# Shaping a nanobody against an OmpR/PhoB-type domain

The target is an OmpR/PhoB-type domain-containing protein from Vibrionales, possibly just one domain of it. The site is a largely nonpolar patch of helices, bordered by charged and polar side chains.

Target sequence: MNHTIDFSGLLIDTNSRTITNQQGNRIALRPQVLSVLCLLVENIGKPITKEHIIDVCWDGELSSPHALANVIYNLRNVFARLRTPHIQILTVTKFGYALSIKEGVLV

Starting nanobody: QLQLVESGGGLVQAGGSMRLSCAASGFTNIVVIGWHRQAPGKQRELVAKIIAVFPIYDDSVKGRFTISRDNTKNTVYLQMNSLKVEDTAVYYCAAAENRYGKLSRYWGQGTQVTVSS

The predicted pose of the binder on its target:
């Protein structure tokens, strides 16, 4: 089974639960954060509803009103710390979230 | 008929190993599948799950448990090593399936795992 995802210059290791940039900077992820990241990476460029994310990553149980927003905030901070401005999580109003890759930033 | 059937549970000594199986029948588009457990007097908690091809583990089992999936048999496995008394619980297979944009959740009946010291 695949423990490693190579995604837009980042290495996601699901066994160690880390994400590492090309400079070797490594950030550990809590399981919930990793779950949301994996779902968004699988669906790059495609908006995923808030309800779909909750069903997949929280197993259908609403944990708290802010739990998903807190995870999204954490992921945005992770990308800022990894200095990957080309990778963004977009809020799609009245729908959910999308992981986006900006082509102009990769150069 | 969509069905999740667990097997492989039982009694094992602490430090031992055990493998659980979950046969998924009738499913065509599973988006997440995995294992939860419920110990006496506690809430049901995630053990491990697979989102697409990516395994996700709870901190309490990481490094000791391995989840895997055989798509040709539509079966998910939980290999449990270095078992501890606190791993004692009923283990449930759970899956979510996307059918025409609607996500539905399914649970097995559970299998008892008892770890004795």
């Amino acid at each position: 089974m695949n423990h490693t995802i190579d995604f837009s210059g980042l290495l996601i290791d699901t066994n160690s639960r880390t994400i590492t940039n090309q400079q070797g900077n490594r950030i550990a992820l809590r399981p919930q954060v990793l779950s949301v990241l994996c779902l968004l990476v699988e669906n790059i460029g495609k908006p995923i509803t808030k309800e779909h994310i909750i069903d997949v990553c929280w197993d259908g149980e609403l944990s708290s009103p802010h739990a998903l927003a807190n995870v999204i905030y954490n992921l945005r901070n992770v990308f800022a710390r990894l200095r990957t401005p080309h990778i963004q999580i977009l809020t799609v109003t009245k729908f959910g979230y999308a992981l986006s890759i900006k082509e102009g930033v990769l150069v | 008929q969509l069905q999740l059937v667990e097997s492989g549970g039982g009694l094992v000594q602490a430090g031992g190993s055990m493998r659980l199986s979950c046969a998924a029948s009738g499913f065509t588009n599973i988006v997440v599948i995995g294992w939860h457990r419920q110990a006496p007097g506690k809430q049901r908690e995630l053990v491990a799950k697979i989102i697409a091809v990516f395994p996700i583990y709870d901190d309490s089992v990481k490094g000791r448990f391995t989840i895997s999936r055989d798509n040709t048999k539509n079966t998910v496995y939980l290999q449990m090593n270095s078992l501890k008394v606190e791993d004692t619980a009923v283990y449930y297979c759970a899956a979510a399936e996307n059918r025409y944009g609607k996500l539905s959740r399914y649970w097995g009946q559970g299998t008892q795992v008892t770890v004795s010291s």

All structures and binding changes here are computed, not measured. Residues are numbered sequentially along each chain, without an antibody numbering scheme. Each step mutates the working design, the best nanobody so far.

## The binding loops and the helical patch

The first step puts tyrosine in place of Val31 in CDR1 and, in CDR2, glutamine in place of Ile51 and histidine in place of Phe54. Val31 grazes target Val56, Ile51 rests on target Ser35, Leu39 and Val56, and Phe54 lies against target Ile5 and Cys38. The change is predicted to hurt binding. No reliable pose emerges, perhaps because two nonpolar contacts turn polar, and the starting design stays.

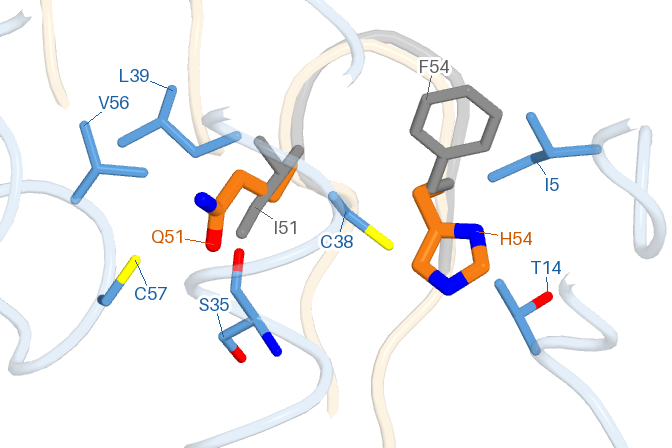
Histidine at 54 and glutamine at 51, laid onto the earlier pose near target Ile5, Cys38, Leu39 and Val56, with old side chains gray, new ones orange and target residues blue. Dashes in these pictures mark polar contacts in a single prediction; the discussion ignores those that don't recur across predictions.

Next comes leucine in place of Gly101, a CDR3 residue with no lasting target contact. In its presence, modelled binding appears enhanced. The leucine finds no steady partner either, so direct contact does not explain the gain, though Phe54 now reaches target Thr14. The mutation joins the working design.

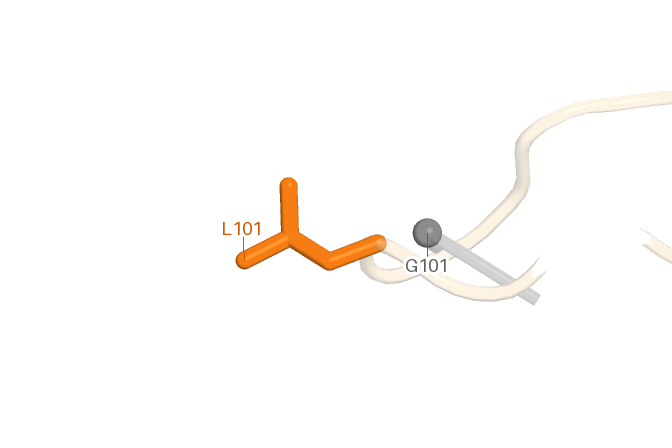
Leucine in place of Gly101, with no target residue near enough to draw.

This step combines tyrosine in place of Phe54, valine in place of Ala96 and aspartate in place of Lys102. Phe54 touches target Ile5, Thr14, Cys38 and Val41, while the two CDR3 residues lack steady contacts. With these mutations, predicted affinity increases greatly. The pose shifts: Tyr54 lies against target Thr14, Arg17, Leu34, Ser35 and Cys38, Val96 meets target Val56, and Asp102 brushes target His52. Fuller coverage of the patch may be the reason, though no mutation can take sole credit. All three are kept.

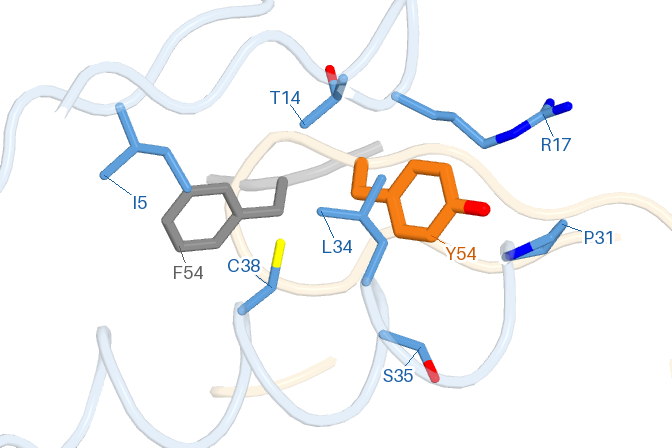
Tyrosine in place of Phe54, among target Thr14, Arg17, Leu34, Ser35 and Cys38.

## CDR3 at the polar rim, CDR2 on the patch

Now consider asparagine in place of Arg105, a CDR3 residue salt-bridged to target Asp55. Introduce it and you get a steep decline in predicted binding. The variant has no dependable pose and is dropped. A short, neutral amide presumably cannot replace arginine's reach and charge.

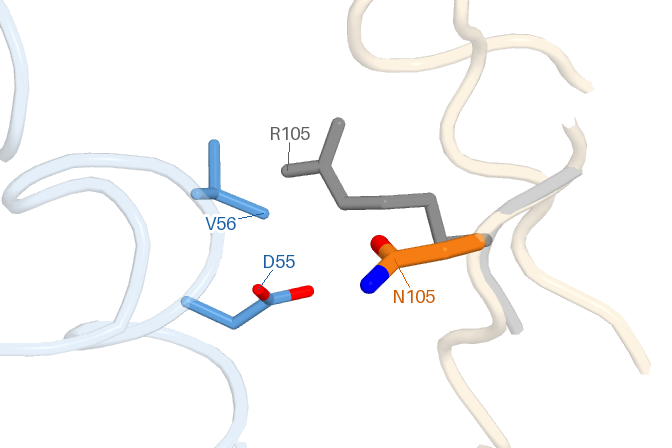
Asparagine in place of Arg105, laid onto the earlier pose beside target Asp55 and Val56.

CDR2 next takes valine in place of Ile51, histidine in place of Val53 and serine in place of Tyr54. Ile51 sits against target Ser35, Cys38, Leu39 and Val56, and Tyr54 spans from target Thr14 to the helical patch. Val53 touches target Asn2, His3 and Ile5, and its backbone hydrogen-bonds to target Thr14. The change is expected to hurt binding badly. With no convincing pose, it is set aside. Smaller side chains at 51 and 54 may leave gaps.

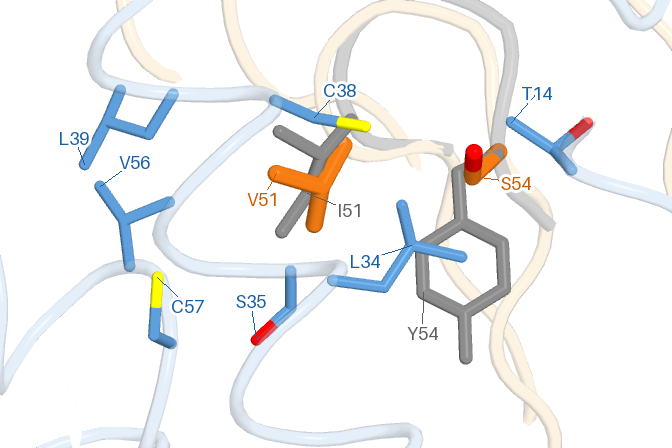
Serine at 54 and valine at 51, laid onto the earlier pose near target Leu34, Ser35, Cys38, Leu39 and Val56.

In CDR3, serine goes in place of Leu103, which leans on target His52. In the presence of serine, computed binding appears diminished. Ser103 still touches the histidine and even hydrogen-bonds to it, suggesting that leucine's nonpolar bulk is worth more than a bond that water could also supply. Leucine stays.

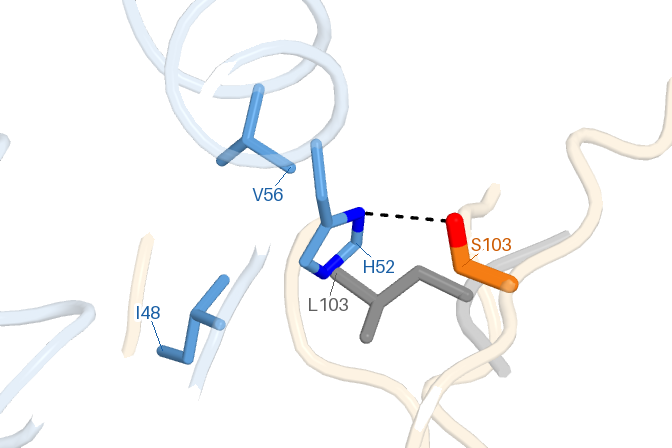
Serine in place of Leu103, near target Ile48, His52 and Val56.

The next mutation is tyrosine in place of Val53, which contacts target Asn2, His3 and Ile5. With this substitution, affinity is expected to decrease sharply. Tyr53 keeps the backbone bond to target Thr14 but loses target His3. The large ring may fit this edge less well than compact valine, which is retained.

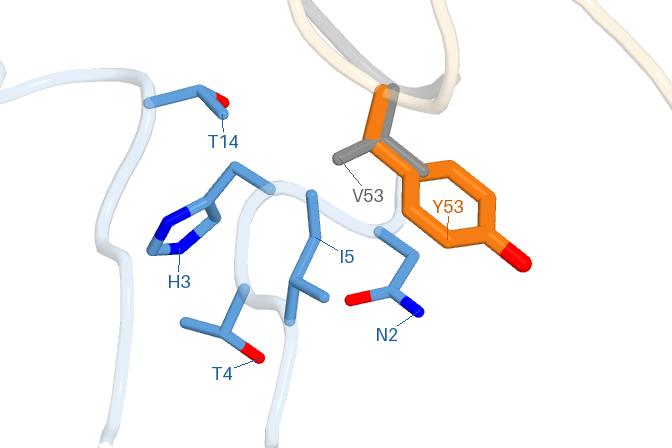
Tyrosine in place of Val53, beside target Asn2, His3, Ile5 and Thr14.

Another step puts leucine in place of Ile51, proline in place of Val53 and threonine in place of Asp102. Ile51 sits on the helical patch, Val53 bonds to target Thr14, and Asp102 skims target His52. Introduce all three and you get a large decline in modelled binding. In a shifted pose, Leu51 loses target Cys38, Tyr54 loses target Leu34, and Thr102 has no steady partner. Pro53 loses the Thr14 bond, plausibly because proline lacks a backbone amide hydrogen. None is kept.

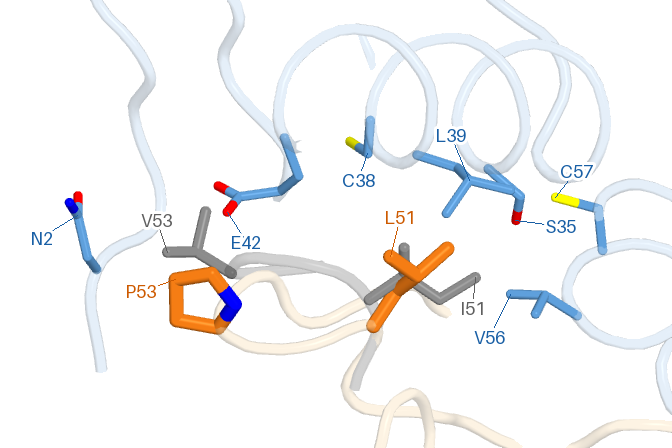
Leucine at 51 and proline at 53, near target Asn2, Ser35, Cys38, Leu39, Glu42 and Val56.

Then comes threonine in place of Tyr54, whose ring contacts target Thr14, Arg17, Leu34, Ser35 and Cys38. The change is predicted to hurt binding severely. No trustworthy pose results, and threonine is probably too short to span these residues. Tyrosine remains.

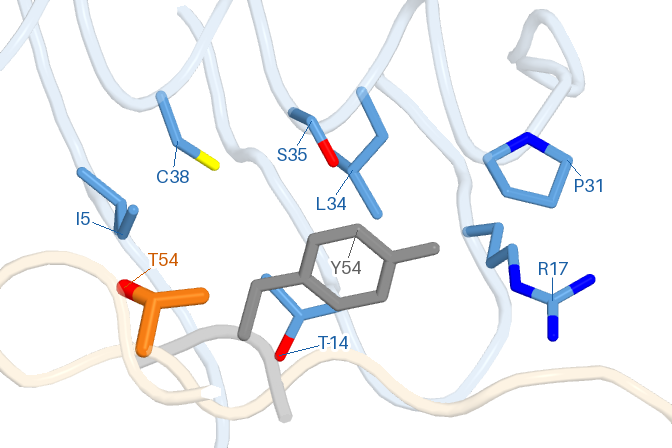
Threonine in place of Tyr54, with target Thr14, Arg17, Leu34, Ser35 and Cys38.

## The edges of the site

In CDR3, glycine goes in place of Tyr100, which makes no consistent target contact. In its presence, predicted binding appears enhanced. Gly100 makes none either, but Val31 gains target Glu42 and Asp102 hydrogen-bonds to target His52. The effect looks indirect, perhaps through a loop that settles more easily. Glycine is carried forward.

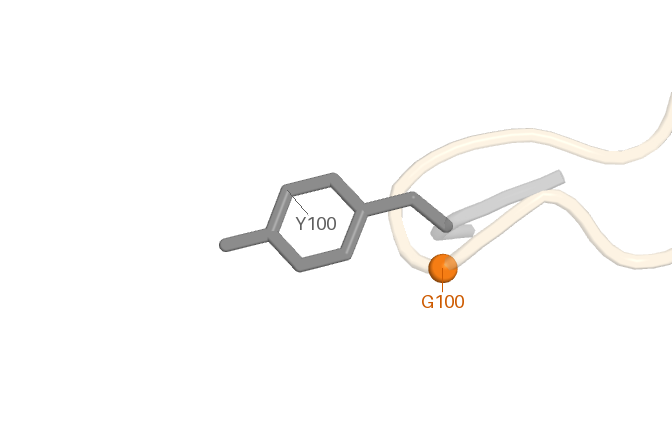
Glycine in place of Tyr100, with no target residue close enough to show.

The following step places alanine in place of Val32, glutamate in place of Pro55 and arginine in place of Asn98, one in each CDR. Val32 rests on target Val56, Pro55 grazes target Thr14, and Asn98 hydrogen-bonds to target Asn43. With these mutations, affinity is expected to increase. Ala32 only skims its old partner, while Glu55 hydrogen-bonds to target His3. Arg98 keeps the Asn43 bond, adds one to the backbone of target Pro47, and lies against target Lys46 despite their like charges. The new bonds may outweigh the costs, though the individual effects are not separated. All three enter the working design.

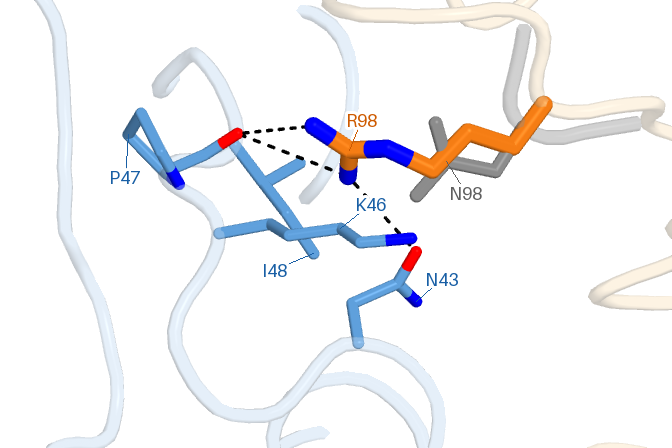
Arginine in place of Asn98, beside target Asn43, Lys46, Pro47 and Ile48.

Take histidine in place of Arg105, which now holds target Asp55 by both a salt bridge and a hydrogen bond to its backbone. Introduce it and you get a sharp fall in predicted binding. The variant cannot be placed reliably. Like asparagine, histidine is shorter and mostly uncharged, which probably costs the salt bridge. Arginine stays.

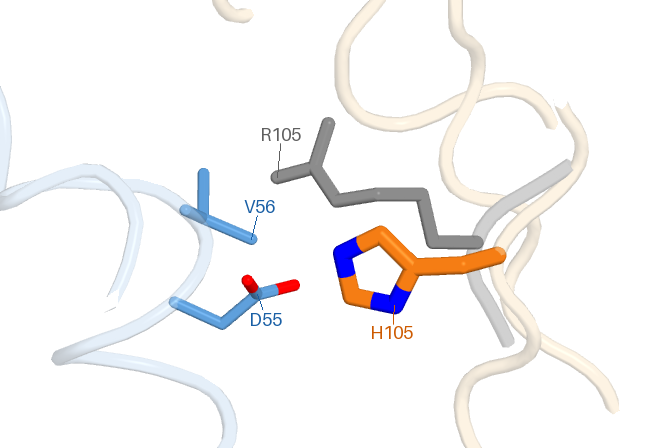
Histidine in place of Arg105, laid onto the earlier pose beside target Asp55 and Val56.

Next is tryptophan in place of Leu101, which by now touches target Pro47. The change greatly hurts computed binding. Trp101 reaches target Lys46 and Phe95 as well as Pro47, so the contacts alone do not explain the loss. Its bulk might disturb the loop, and leucine is retained.

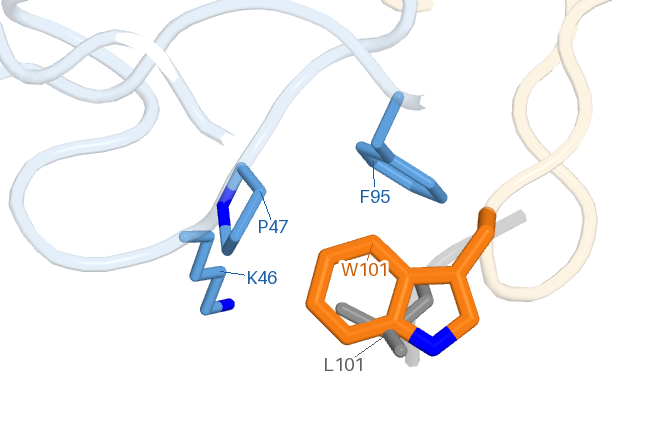
Tryptophan in place of Leu101, near target Lys46, Pro47 and Phe95.

## CDR2 and the target helices

This step tries proline in place of both Ile51 and Ala52, with leucine in place of Ile56. Ile51 presses on target Cys38, Leu39 and Val56, Ala52 lightly touches target Ile5, Cys38 and Glu42, and Ile56 brushes target Ser35. In the presence of these mutations, modelled binding appears much diminished. No credible pose forms, possibly because consecutive prolines distort CDR2. The working design stands.

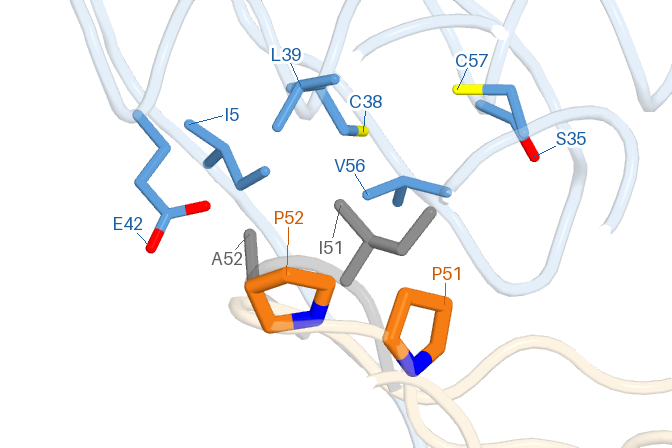
Prolines at 51 and 52, near target Ile5, Cys38, Leu39, Glu42 and Val56.

Now phenylalanine goes in place of Tyr54, which contacts target Thr14, Leu34, Ser35 and Cys38 and hydrogen-bonds to target Arg17. With this reversion, predicted affinity decreases steeply. There is no reliable pose. Only the hydroxyl has been removed, suggesting that it matters in its own right, likely through the Arg17 bond. Tyrosine is kept.

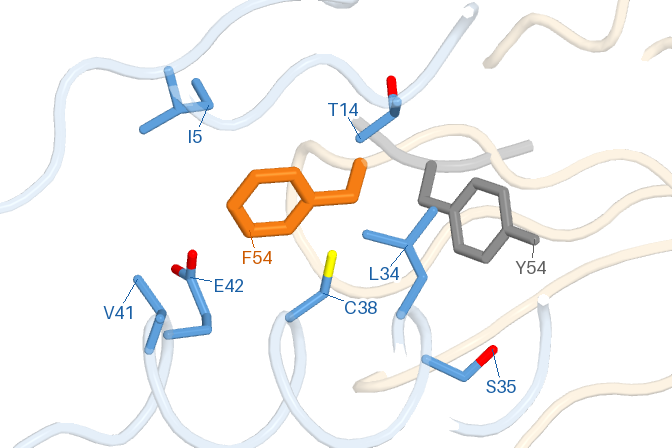
Phenylalanine in place of Tyr54, among target Ile5, Thr14, Leu34, Ser35 and Cys38.

Consider glutamate in place of Val31, with methionine in place of both Lys49 and Ile51. Val31 touches target Leu39 and Glu42, and Ile51 sits on the helical patch. Lys49 in CDR2 forms a salt bridge with target Asp59 and bonds to the backbone of target Val56. Introduce these mutations and you get a large drop in expected binding. The variant has no dependable pose and is discarded. Repulsion from target Glu42, the missing lysine charge and altered packing could each contribute.

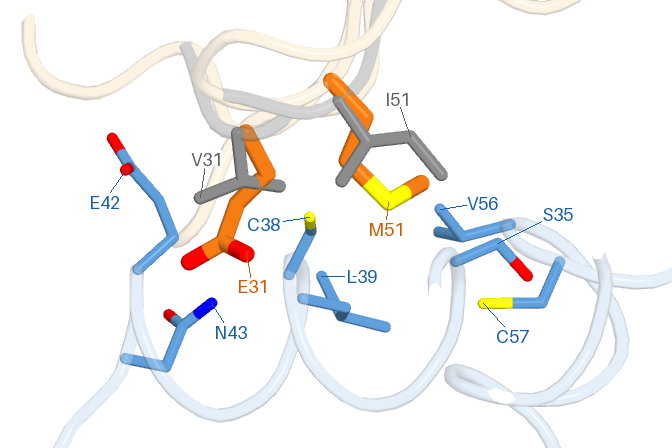
Methionine at 51 and glutamate at 31, laid onto the earlier pose near target Cys38, Leu39, Glu42 and Val56.

## The whole interface

The best design carries Ala32, Tyr54, Glu55, Val96, Arg98, Gly100, Leu101 and Asp102. Its interface is modelled with confidence, and it is predicted to bind far better than the start.

Final nanobody: QLQLVESGGGLVQAGGSMRLSCAASGFTNIVAIGWHRQAPGKQRELVAKIIAVYEIYDDSVKGRFTISRDNTKNTVYLQMNSLKVEDTAVYYCAAVERRGLDLSRYWGQGTQVTVSS

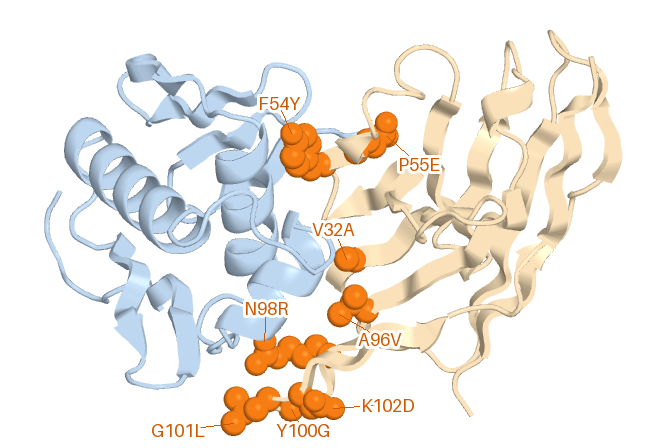
The final complex, with the target pale blue, the nanobody pale orange and the side chains that differ from the start as orange spheres.

The predictions favor a CDR2 with tyrosine at 54, offering a ring to the helical patch and a hydrogen bond to target Arg17, and compact valine at 53, bonded through its backbone to target Thr14. Ile51 on the patch and Lys49 opposite target Asp59 also look worth keeping, although they were changed only alongside other residues.

In CDR3, the predictions favor arginine at 105 facing target Asp55, medium-sized nonpolar leucines at 101 and 103, and glycine at 100. Val96 on the patch and the hydrogen-bonding Glu55 and Arg98 at the edges are supported only as parts of groups. The predictions argue against shrinking Tyr54 or removing its hydroxyl, bulky rings at 53 or 101, serine at 103, shorter neutral residues at 105 and, less certainly, prolines at 51 to 53.